The target is bacterial ribosome-binding factor A, a small protein that helps the small ribosomal subunit mature. The site lies along a helix, a neighboring strand and nearby loops, and the binder is a nanobody. Structures and binding effects alike are computed by a model rather than measured.

Target sequence: MARIRIGRLESELTKIITRTISAKLRDKNLAFITIRNLELSNDMSYAKIFYTFIGKMNKKNVQTALEKSSGVFKSEIAKAKFMRKIPNLIFQFDDISEKTRSLDDIFEKIHAEQDKNENT

Starting nanobody: EVQLLESGGGLVQAGDSLRLSCAASGRTRGIYIMGWFRQAPGKEREFVAAINLIIGITYYADSVKGRFTISRDNAKNTVYLQMNSLKPEDTAIYYCAAMQSLYSTSSNIVLQFDYWGQGTQVTVSS

Structure prediction before any mutation:
């Protein structure tokens, strides 16, 4: 039950983040960004937002543009009125490598294939 | 619900120019990025060029930079690929693609594009 609610909130947050980028933000550094994944903490205090981009964009400039836009993202989340507490937003570049799928460095836990059952 | 139709392919000689067009129809509102990909026989589909339709910023694969130019005519829902100084290795089927969603769990750039045209053949003879 709690896991299903988190997944629905993650889906709603993802929709708002992507729509805000495409509809509200006009920063050139965000022109080719793609949101890959969003992970909301269990207590909903923060959301990690993983992104990549097409081509050889300047990673620092993209990261700075996202962080500067945090207030716009939070305002759009608040307008949707589906959460009581607005999570802090943590943006992380997710290179295309499969390093987080590799269990060699964290072989005691892990399994972590993203099963996408909730978003269809 | 978005249809993409490429045109302008053909047979040309090395050094020639060719201009491809891609017309979008259907529910085109909100298309954010359009681009061109190509696929040579026996090879995987590879990225060629993209344009952000809102801001007008372009990006090119290294293999075509300086020779190819992507542009747009938003009034006609059309993007173009001007291909100059064509080489035999540019021979491929060229596909137009569109991205309406900025969300994708795939690391494969091809799978990040939501809509695809059927392709147009470009053949460059030496």
């Amino acid at each position: 039950m709690a896991r299903i609610r988190i997944g629905r909130l993650e889906s709603e947050l993802t929709k708002i983040i992507t729509r805000t980028i495409s509809a509200k933000l006009r920063d050139k550094n965000l022109a080719f960004i793609t949101i890959r994944n969003l992970e909301l903490s269990n207590d909903m205090s923060y959301a990690k937002i993983f992104y990549t981009f097409i081509g050889k964009m300047n990673k620092k400039n993209v990261q700075t543009a996202l962080e500067k836009s945090s207030g716009v993202f939070k305002s759009e989340i608040a307008k949707a009125k589906f959460m009581r507490k607005i999570p802090n937003l943590i943006f992380q570049f997710d290179d295309i490598s499969e390093k987080t799928r590799s269990l060699d460095d964290i072989f005691e836990k892990i399994h972590a294939e993203q099963d996408k059952n909730e978003n269809t | 619900e978005v249809q993409l139709l490429e045109s302008g392919g053909g047979l040309v000689q090395a050094g020639d120019s060719l201009r491809l067009s891609c017309a979008a129809s259907g529910r085109t509102r909100g298309i954010y990025i359009m681009g061109w990909f190509r696929q040579a026989p026996g090879k995987e589909r590879e990225f060629v060029a993209a344009i952000n339709l809102i801001i007008g910023i372009t990006y090119y694969a290294d293999s075509v930079k300086g020779r190819f130019t992507i542009s747009r005519d938003n009034a006609k829902n059309t993007v173009y690929l001007q291909m100059n100084s064509l080489k035999p290795e540019d021979t491929a089927i060229y596909y137009c693609a569109a991205m309406q969603s900025l969300y994708s769990t795939s690391s494969n750039i091809v799978l990040q594009f939501d809509y695809w045209g059927q392709g147009t053949q470009v053949t460059v003879s030496s």

Numbering runs sequentially along each chain, not by an antibody scheme. At the start, the binder's CDR1 and CDR2 gather around target Ala31 and Phe32, while CDR3 lies against the helix and pairs with the strand at target Ile35. All substitutions are in the binder. Each mutant is built on and compared with the incumbent, the best design so far.

Q: What do Ile54→Arg in CDR2 and Thr105→Pro in CDR3 do together?

A: The pair is predicted to be beneficial and becomes the incumbent. Binder Ile54 rests against target Arg26, whereas Arg54 touches target Ala23 and hydrogen-bonds to the backbone of Ser22 and Leu25. Carbonyls exposed at a helix end suit arginine, which may offset the like charge of Arg26. Pro105 keeps threonine's backbone bond to target Arg36, and binder Tyr32 gains a bond to the target Ile33 backbone. This mutant cannot apportion the credit.

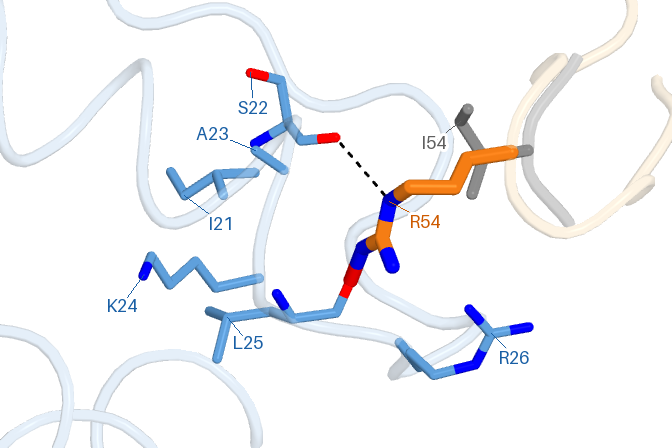
Ile54→Arg near target Ser22, Leu25 and Arg26, with the old side chain gray, the new one orange and target residues blue. In every panel, a dashed line is a polar contact in that particular model; the text goes by what most predictions agree on, which may be fewer bonds.

Q: How does a mutant with Tyr32→Thr, Arg54→Ser and Pro105→Ile fare?

A: It is computed to be unfavorable. In CDR1, Thr32 only grazes target Ser22 and lacks tyrosine's bonds to the backbone of target Leu30, Ala31 and Ile33. Ser54 trades arginine's helix-end bonds for bonds to target Arg26, while Ile105 retains the bond to Arg36. Shorter reach at 32 or 54 is a plausible cause.

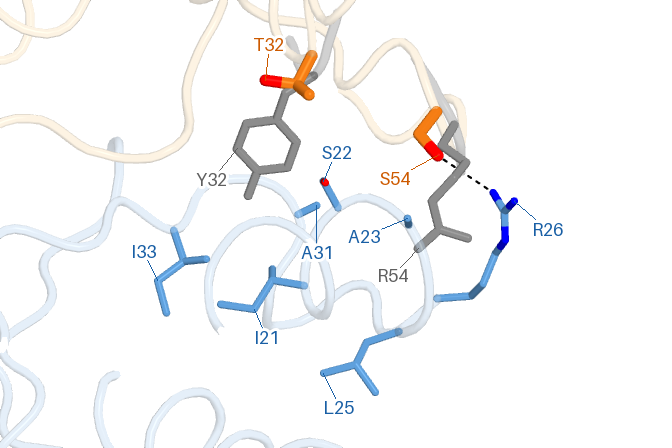
Arg54→Ser and Tyr32→Thr with target Ser22, Leu25, Arg26 and Ala31.

Q: What about Ile51→Trp, Arg54→Gln and Leu102→His?

A: The prediction is deleterious. Binder position 51 hardly reaches target Phe32 with either side chain. Gln54 touches target Ser22 without arginine's backbone bonds. His102 keeps leucine's helix contacts and adds a bond to the target Ile33 backbone, but binder Tyr32 loses its hold on target Ser22, Leu30 and Ala31. Any of these substitutions could be responsible.

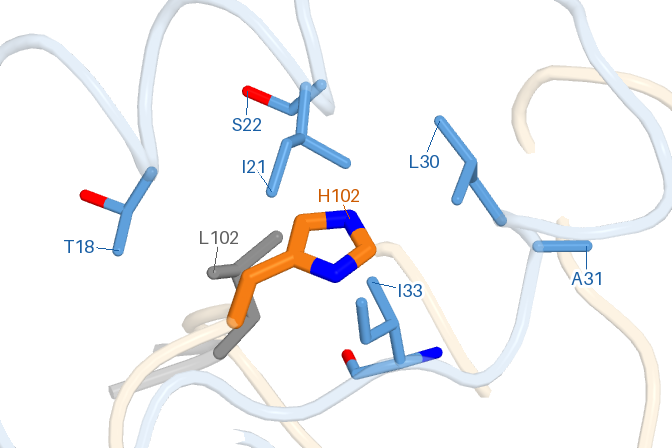
Leu102→His among target Thr18, Ile21, Ser22 and Ile33, with the old binder laid onto the new pose.

Q: What is the effect of Ile109→Val in CDR3?

A: It is predicted to be neutral, so the incumbent stays. Both branched, nonpolar side chains lie against target Ile54, and isoleucine's extra carbon appears to add little.

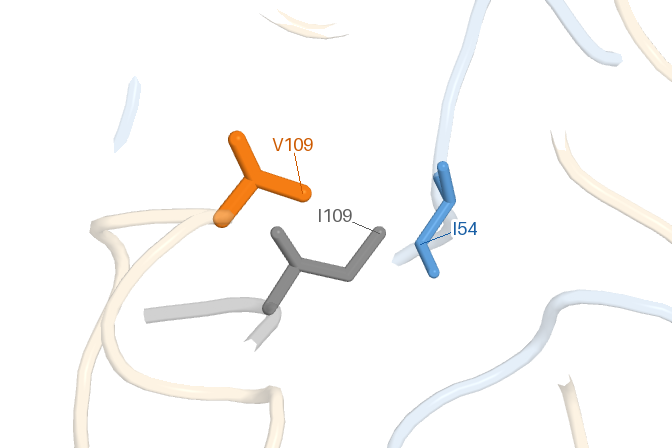
Ile109→Val beside target Ile54.

Q: What follows from Arg54→Ile combined with Tyr103→Arg?

A: This combination is computed to be unfavorable. Isoleucine has no side-chain donors to replace arginine's bonds, and only brushes target Ser22 and Arg26. In CDR3, Arg103 keeps tyrosine's contact with target Thr14 but gives up Ile35 and Arg36. Either loss could matter.

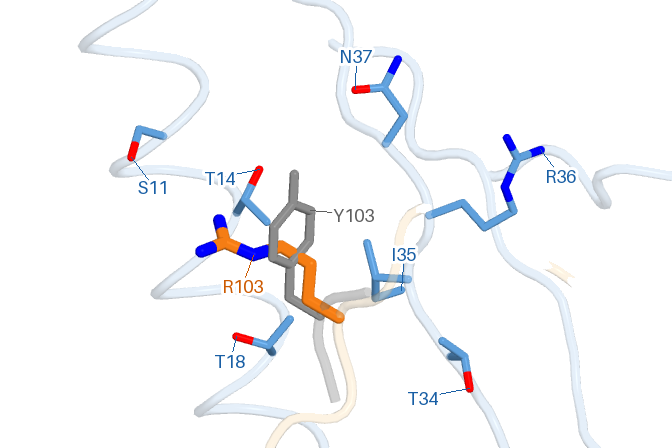
Tyr103→Arg with target Thr14, Thr18, Ile35 and Arg36.

Q: And Tyr103→Arg alone?

A: The predicted effect is neutral, and it is not adopted. Arg103 again touches only target Thr14, so tyrosine's strand contacts seem dispensable. By comparison, the previous mutant's decline points to removing Arg54.

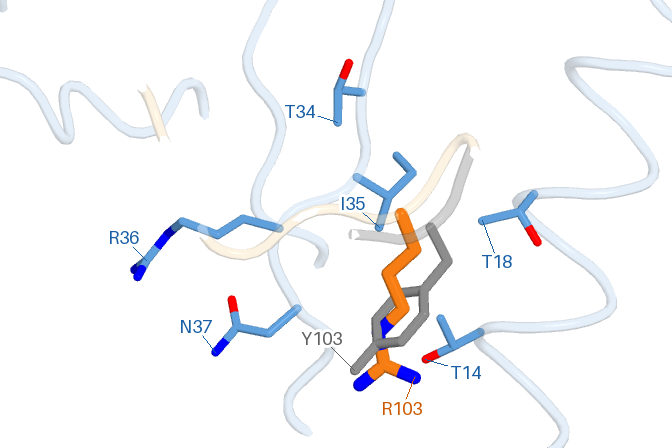
Tyr103→Arg near target Thr14, Ile35 and Arg36.

Q: How do Ile55→Leu, Ile57→Ser and Met99→Arg change things?

A: They are computed to be favorable, and all are carried forward. Leu55 preserves the contacts with target Arg26 and Ala31. Ser57 stays against target Phe32 but lets go of Lys28 and Ala31. Where Met99 scarcely meets target Thr34, Arg99 lies against it and forms a hydrogen bond, a good match for a hydroxyl-bearing residue. Binder Arg54 also gains a bond to the target Ile21 backbone. The new polar contacts may explain the gain, but no substitution is tested separately.

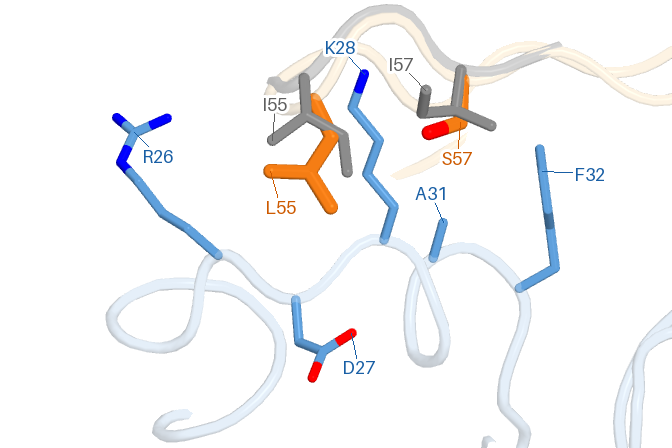
Ile55→Leu and Ile57→Ser with target Arg26, Lys28, Ala31 and Phe32, the old binder laid onto the new pose.

Q: What happens with Tyr32→Phe?

A: The change is predicted to be neutral and is not kept. Without the hydroxyl, the bonds to the backbone of target Leu30 and Ala31 disappear, but the ring still rests on target Ser22. Small packing gains elsewhere may compensate, or the ring may matter more than those bonds.

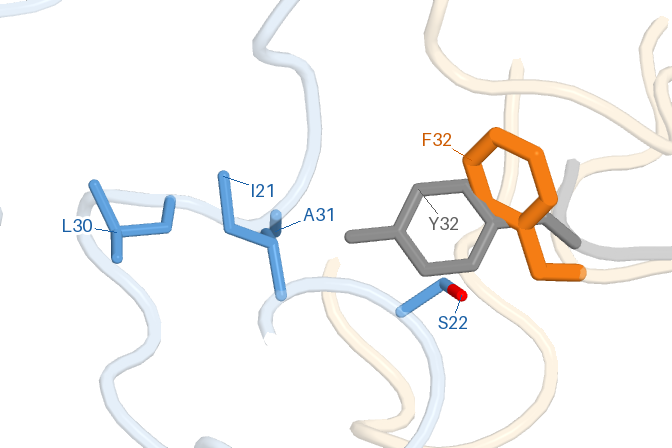
Tyr32→Phe beside target Ser22, Leu30 and Ala31.

Q: What does Asn108→Ser do?

A: Its computed effect is negligible, leaving the incumbent in place. Neither small polar residue makes lasting contact with the target from this CDR3 position.

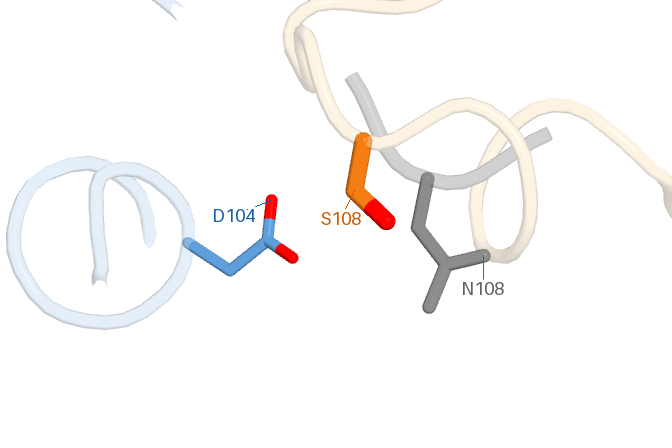
Asn108→Ser with target Asp104.

Q: How does Leu102→Asn compare with the incumbent?

A: It is predicted to be neutral and is set aside. Leucine covers target Thr18, Ile21 and Ser22. Asparagine touches only Thr18 of these, but hydrogen-bonds to its backbone, perhaps making up for the lost packing. The main-chain pairing with target Ile35 persists.

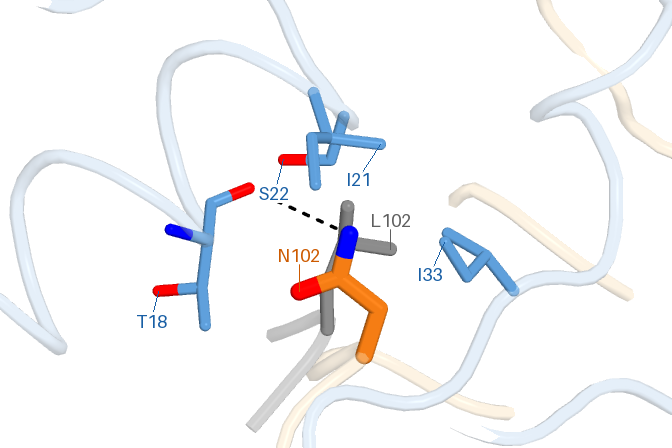
Leu102→Asn against target Thr18, Ile21 and Ser22.

Q: What is the result of Ile109→Gly?

A: The substitution is computed to be unfavorable. Glycine loses the contact with target Ile54 and only skims Thr52, while binder Tyr32 loses its bonds to target Leu30 and Ala31. Since valine is tolerated, position 109 probably needs some nonpolar bulk, although glycine may also loosen the loop.

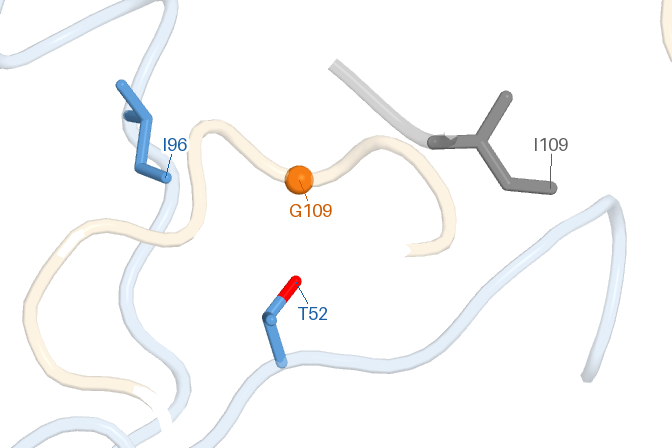
Ile109→Gly near target Thr52 and Ile96, with the old binder laid onto the new pose.

Q: What comes of Leu55→Tyr, Tyr103→Ser and Ile109→Gln?

A: Together they are predicted to be strongly deleterious. Tyr55 stays on target Arg26 but exchanges Ala31 for Leu25. Ser103 has no lasting target contact, and polar Gln109 leaves target Ile54. The binder shifts, and its Arg54 loses the bond to target Ile21. The loss at 109 echoes the glycine mutant, but blame cannot be assigned to one position.

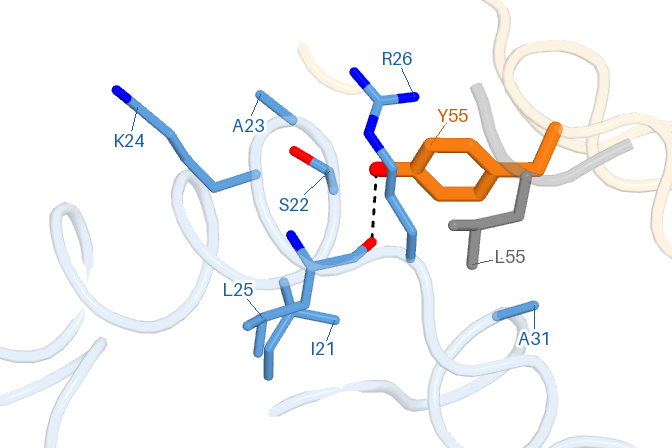
Leu55→Tyr with target Leu25, Arg26 and Ala31.

Q: What does Leu102→Pro do?

A: It is predicted to be beneficial, giving a new incumbent. Like leucine, proline sits against target Thr18, Ile21 and Ser22 and keeps the main-chain bond with Ile35. Binder Tyr103 now reaches target Thr18, Ala50 meets target Phe32, and Tyr32 regains its bond to target Ile33, though Gln112 leaves target Thr34. With the contacts at 102 unchanged, one inference is that the ring holds CDR3 in a shape that fits.

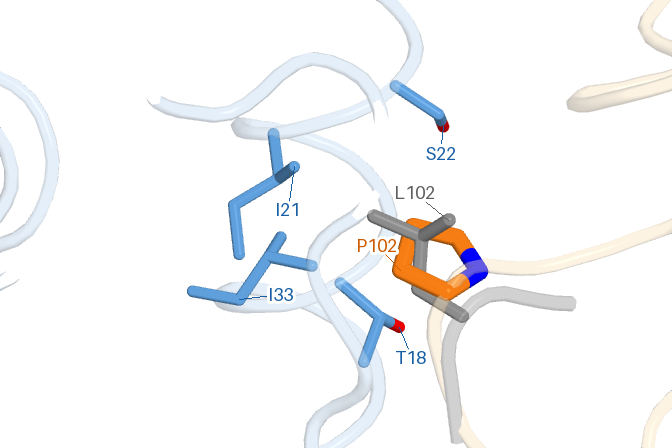
Leu102→Pro against target Thr18, Ile21 and Ser22.

Q: How does the binder respond to Ile33→Phe, Leu55→Tyr and Ser106→Asp?

A: The computed effect is highly unfavorable. The model cannot place this mutant reliably, so its contacts are unknown. In the incumbent, binder Ile33 meets target Phe32, Leu55 meets Arg26 and Ala31, and Ser106 grazes Arg36. Aromatic rings might crowd the first two spots. Tyr55 recurs from another poorly rated mutant, but is never isolated.

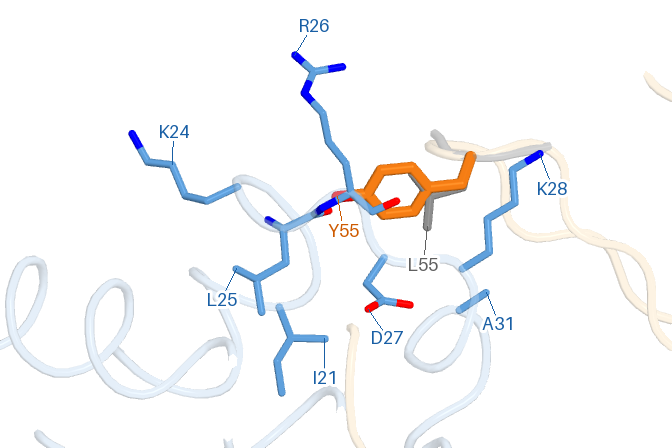
Leu55→Tyr near target Leu25, Arg26 and Ala31, with the mutant laid onto the incumbent's pose.

Q: What about Arg54→Phe, Leu55→Ala and Arg99→Ser?

A: These are predicted to be severely deleterious, and no dependable binding arrangement emerges. Phenylalanine cannot donate Arg54's hydrogen bonds, alanine offers less surface to target Arg26 and Ala31, and serine may be too short to reach target Thr34. These explanations rest on the incumbent's contacts alone.

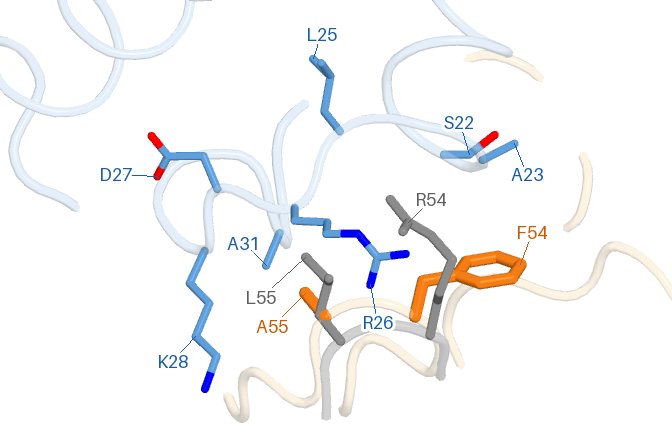
Arg54→Phe and Leu55→Ala near target Ser22, Leu25, Arg26 and Ala31, with the mutant laid onto the incumbent's pose.

Q: What is the effect of Ser104→Ile?

A: It is computed to be very unfavorable. Ser104 pairs its main chain with target Ile35, whereas Ile104 loses that bond and only brushes target Thr34, Ile35 and Arg36. Binder Tyr32 also loses bonds to target Ala31 and Ile33. A bulky, branched side chain probably keeps CDR3 from approaching the strand closely enough.

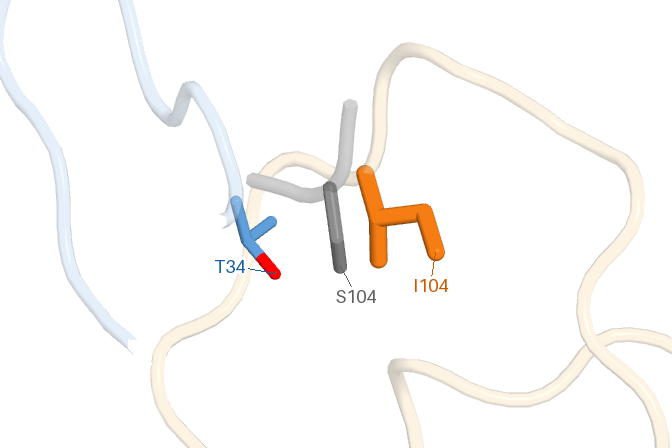
Ser104→Ile beside target Thr34, with the old binder laid onto the new pose.

Q: How does Thr58→Met in CDR2 fare?

A: The prediction is neutral, and the incumbent stands. Both residues make only marginal contact with target Phe32, so the longer side chain apparently finds nothing more to cover.

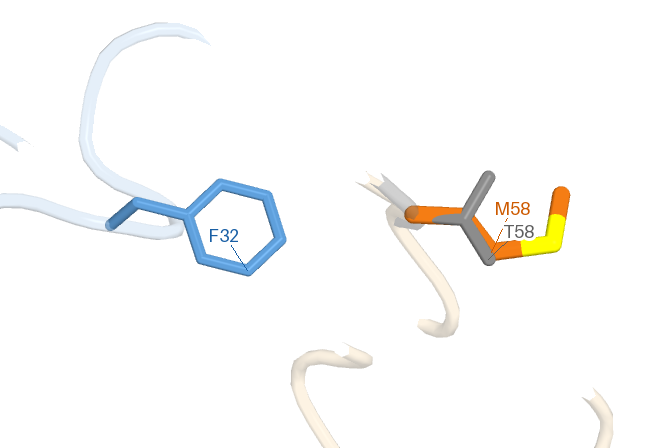
Thr58→Met near target Phe32, with the old binder laid onto the new pose.

Q: What does Tyr103→Pro do?

A: It is predicted to be strongly deleterious. Tyrosine touches target Thr14 and Thr18, while proline retains only Thr18. The binder moves, its Arg99 no longer lies against target Thr34, and Tyr32 loses bonds to target Ala31 and Ile33. Because arginine is tolerated here in an earlier incumbent, the likely problem is proline's short reach or its constraint on the backbone between the residues that pair with target Ile35.

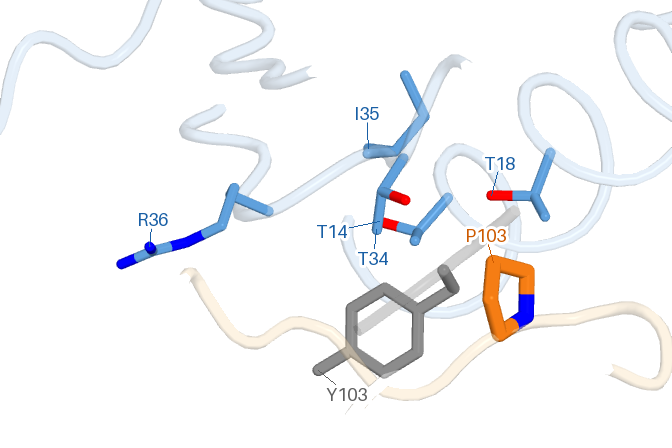
Tyr103→Pro with target Thr14, Thr18, Thr34 and Ile35.

The best design overall carries Ile54→Arg, Ile55→Leu, Ile57→Ser, Met99→Arg, Leu102→Pro and Thr105→Pro. It is predicted to bind far better than the starting nanobody, with a confidently modelled interface.

Final nanobody: EVQLLESGGGLVQAGDSLRLSCAASGRTRGIYIMGWFRQAPGKEREFVAAINLRLGSTYYADSVKGRFTISRDNAKNTVYLQMNSLKPEDTAIYYCAARQSPYSPSSNIVLQFDYWGQGTQVTVSS

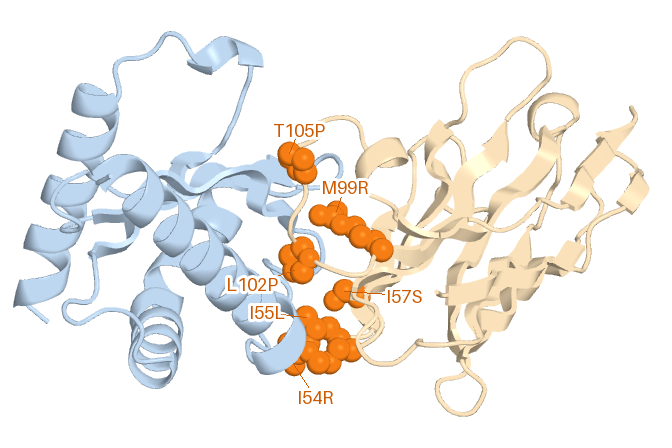
The whole final complex, with the target pale blue, the binder pale orange and side chains that differ from the start as orange spheres.

For this target, the predictions favor arginine at binder 54, donating hydrogen bonds to the backbone of target Ile21, Ser22 and Leu25. They favor a CDR3 that pairs with target Ile35 through positions 102 and 104, with proline at 102 and a small serine at 104. Between them, a long side chain, tyrosine or arginine, reaches target Thr14. Position 109 suits isoleucine or valine against target Ile54, and position 32 accepts either tyrosine or phenylalanine against target Ser22.

Leu55, Ser57, Arg99 and Pro105 are supported only as members of favorable combinations. Binder Asn52 and Tyr59 flank target Phe32, and Asp62 forms a salt bridge with target Lys56, but none of these binder positions is varied. The substitutions tried at 58 and 108 make little predicted difference. The predictions argue against branched bulk at 104, proline at 103, glycine at 109 and replacing Arg54, and more tentatively against tyrosine at 55.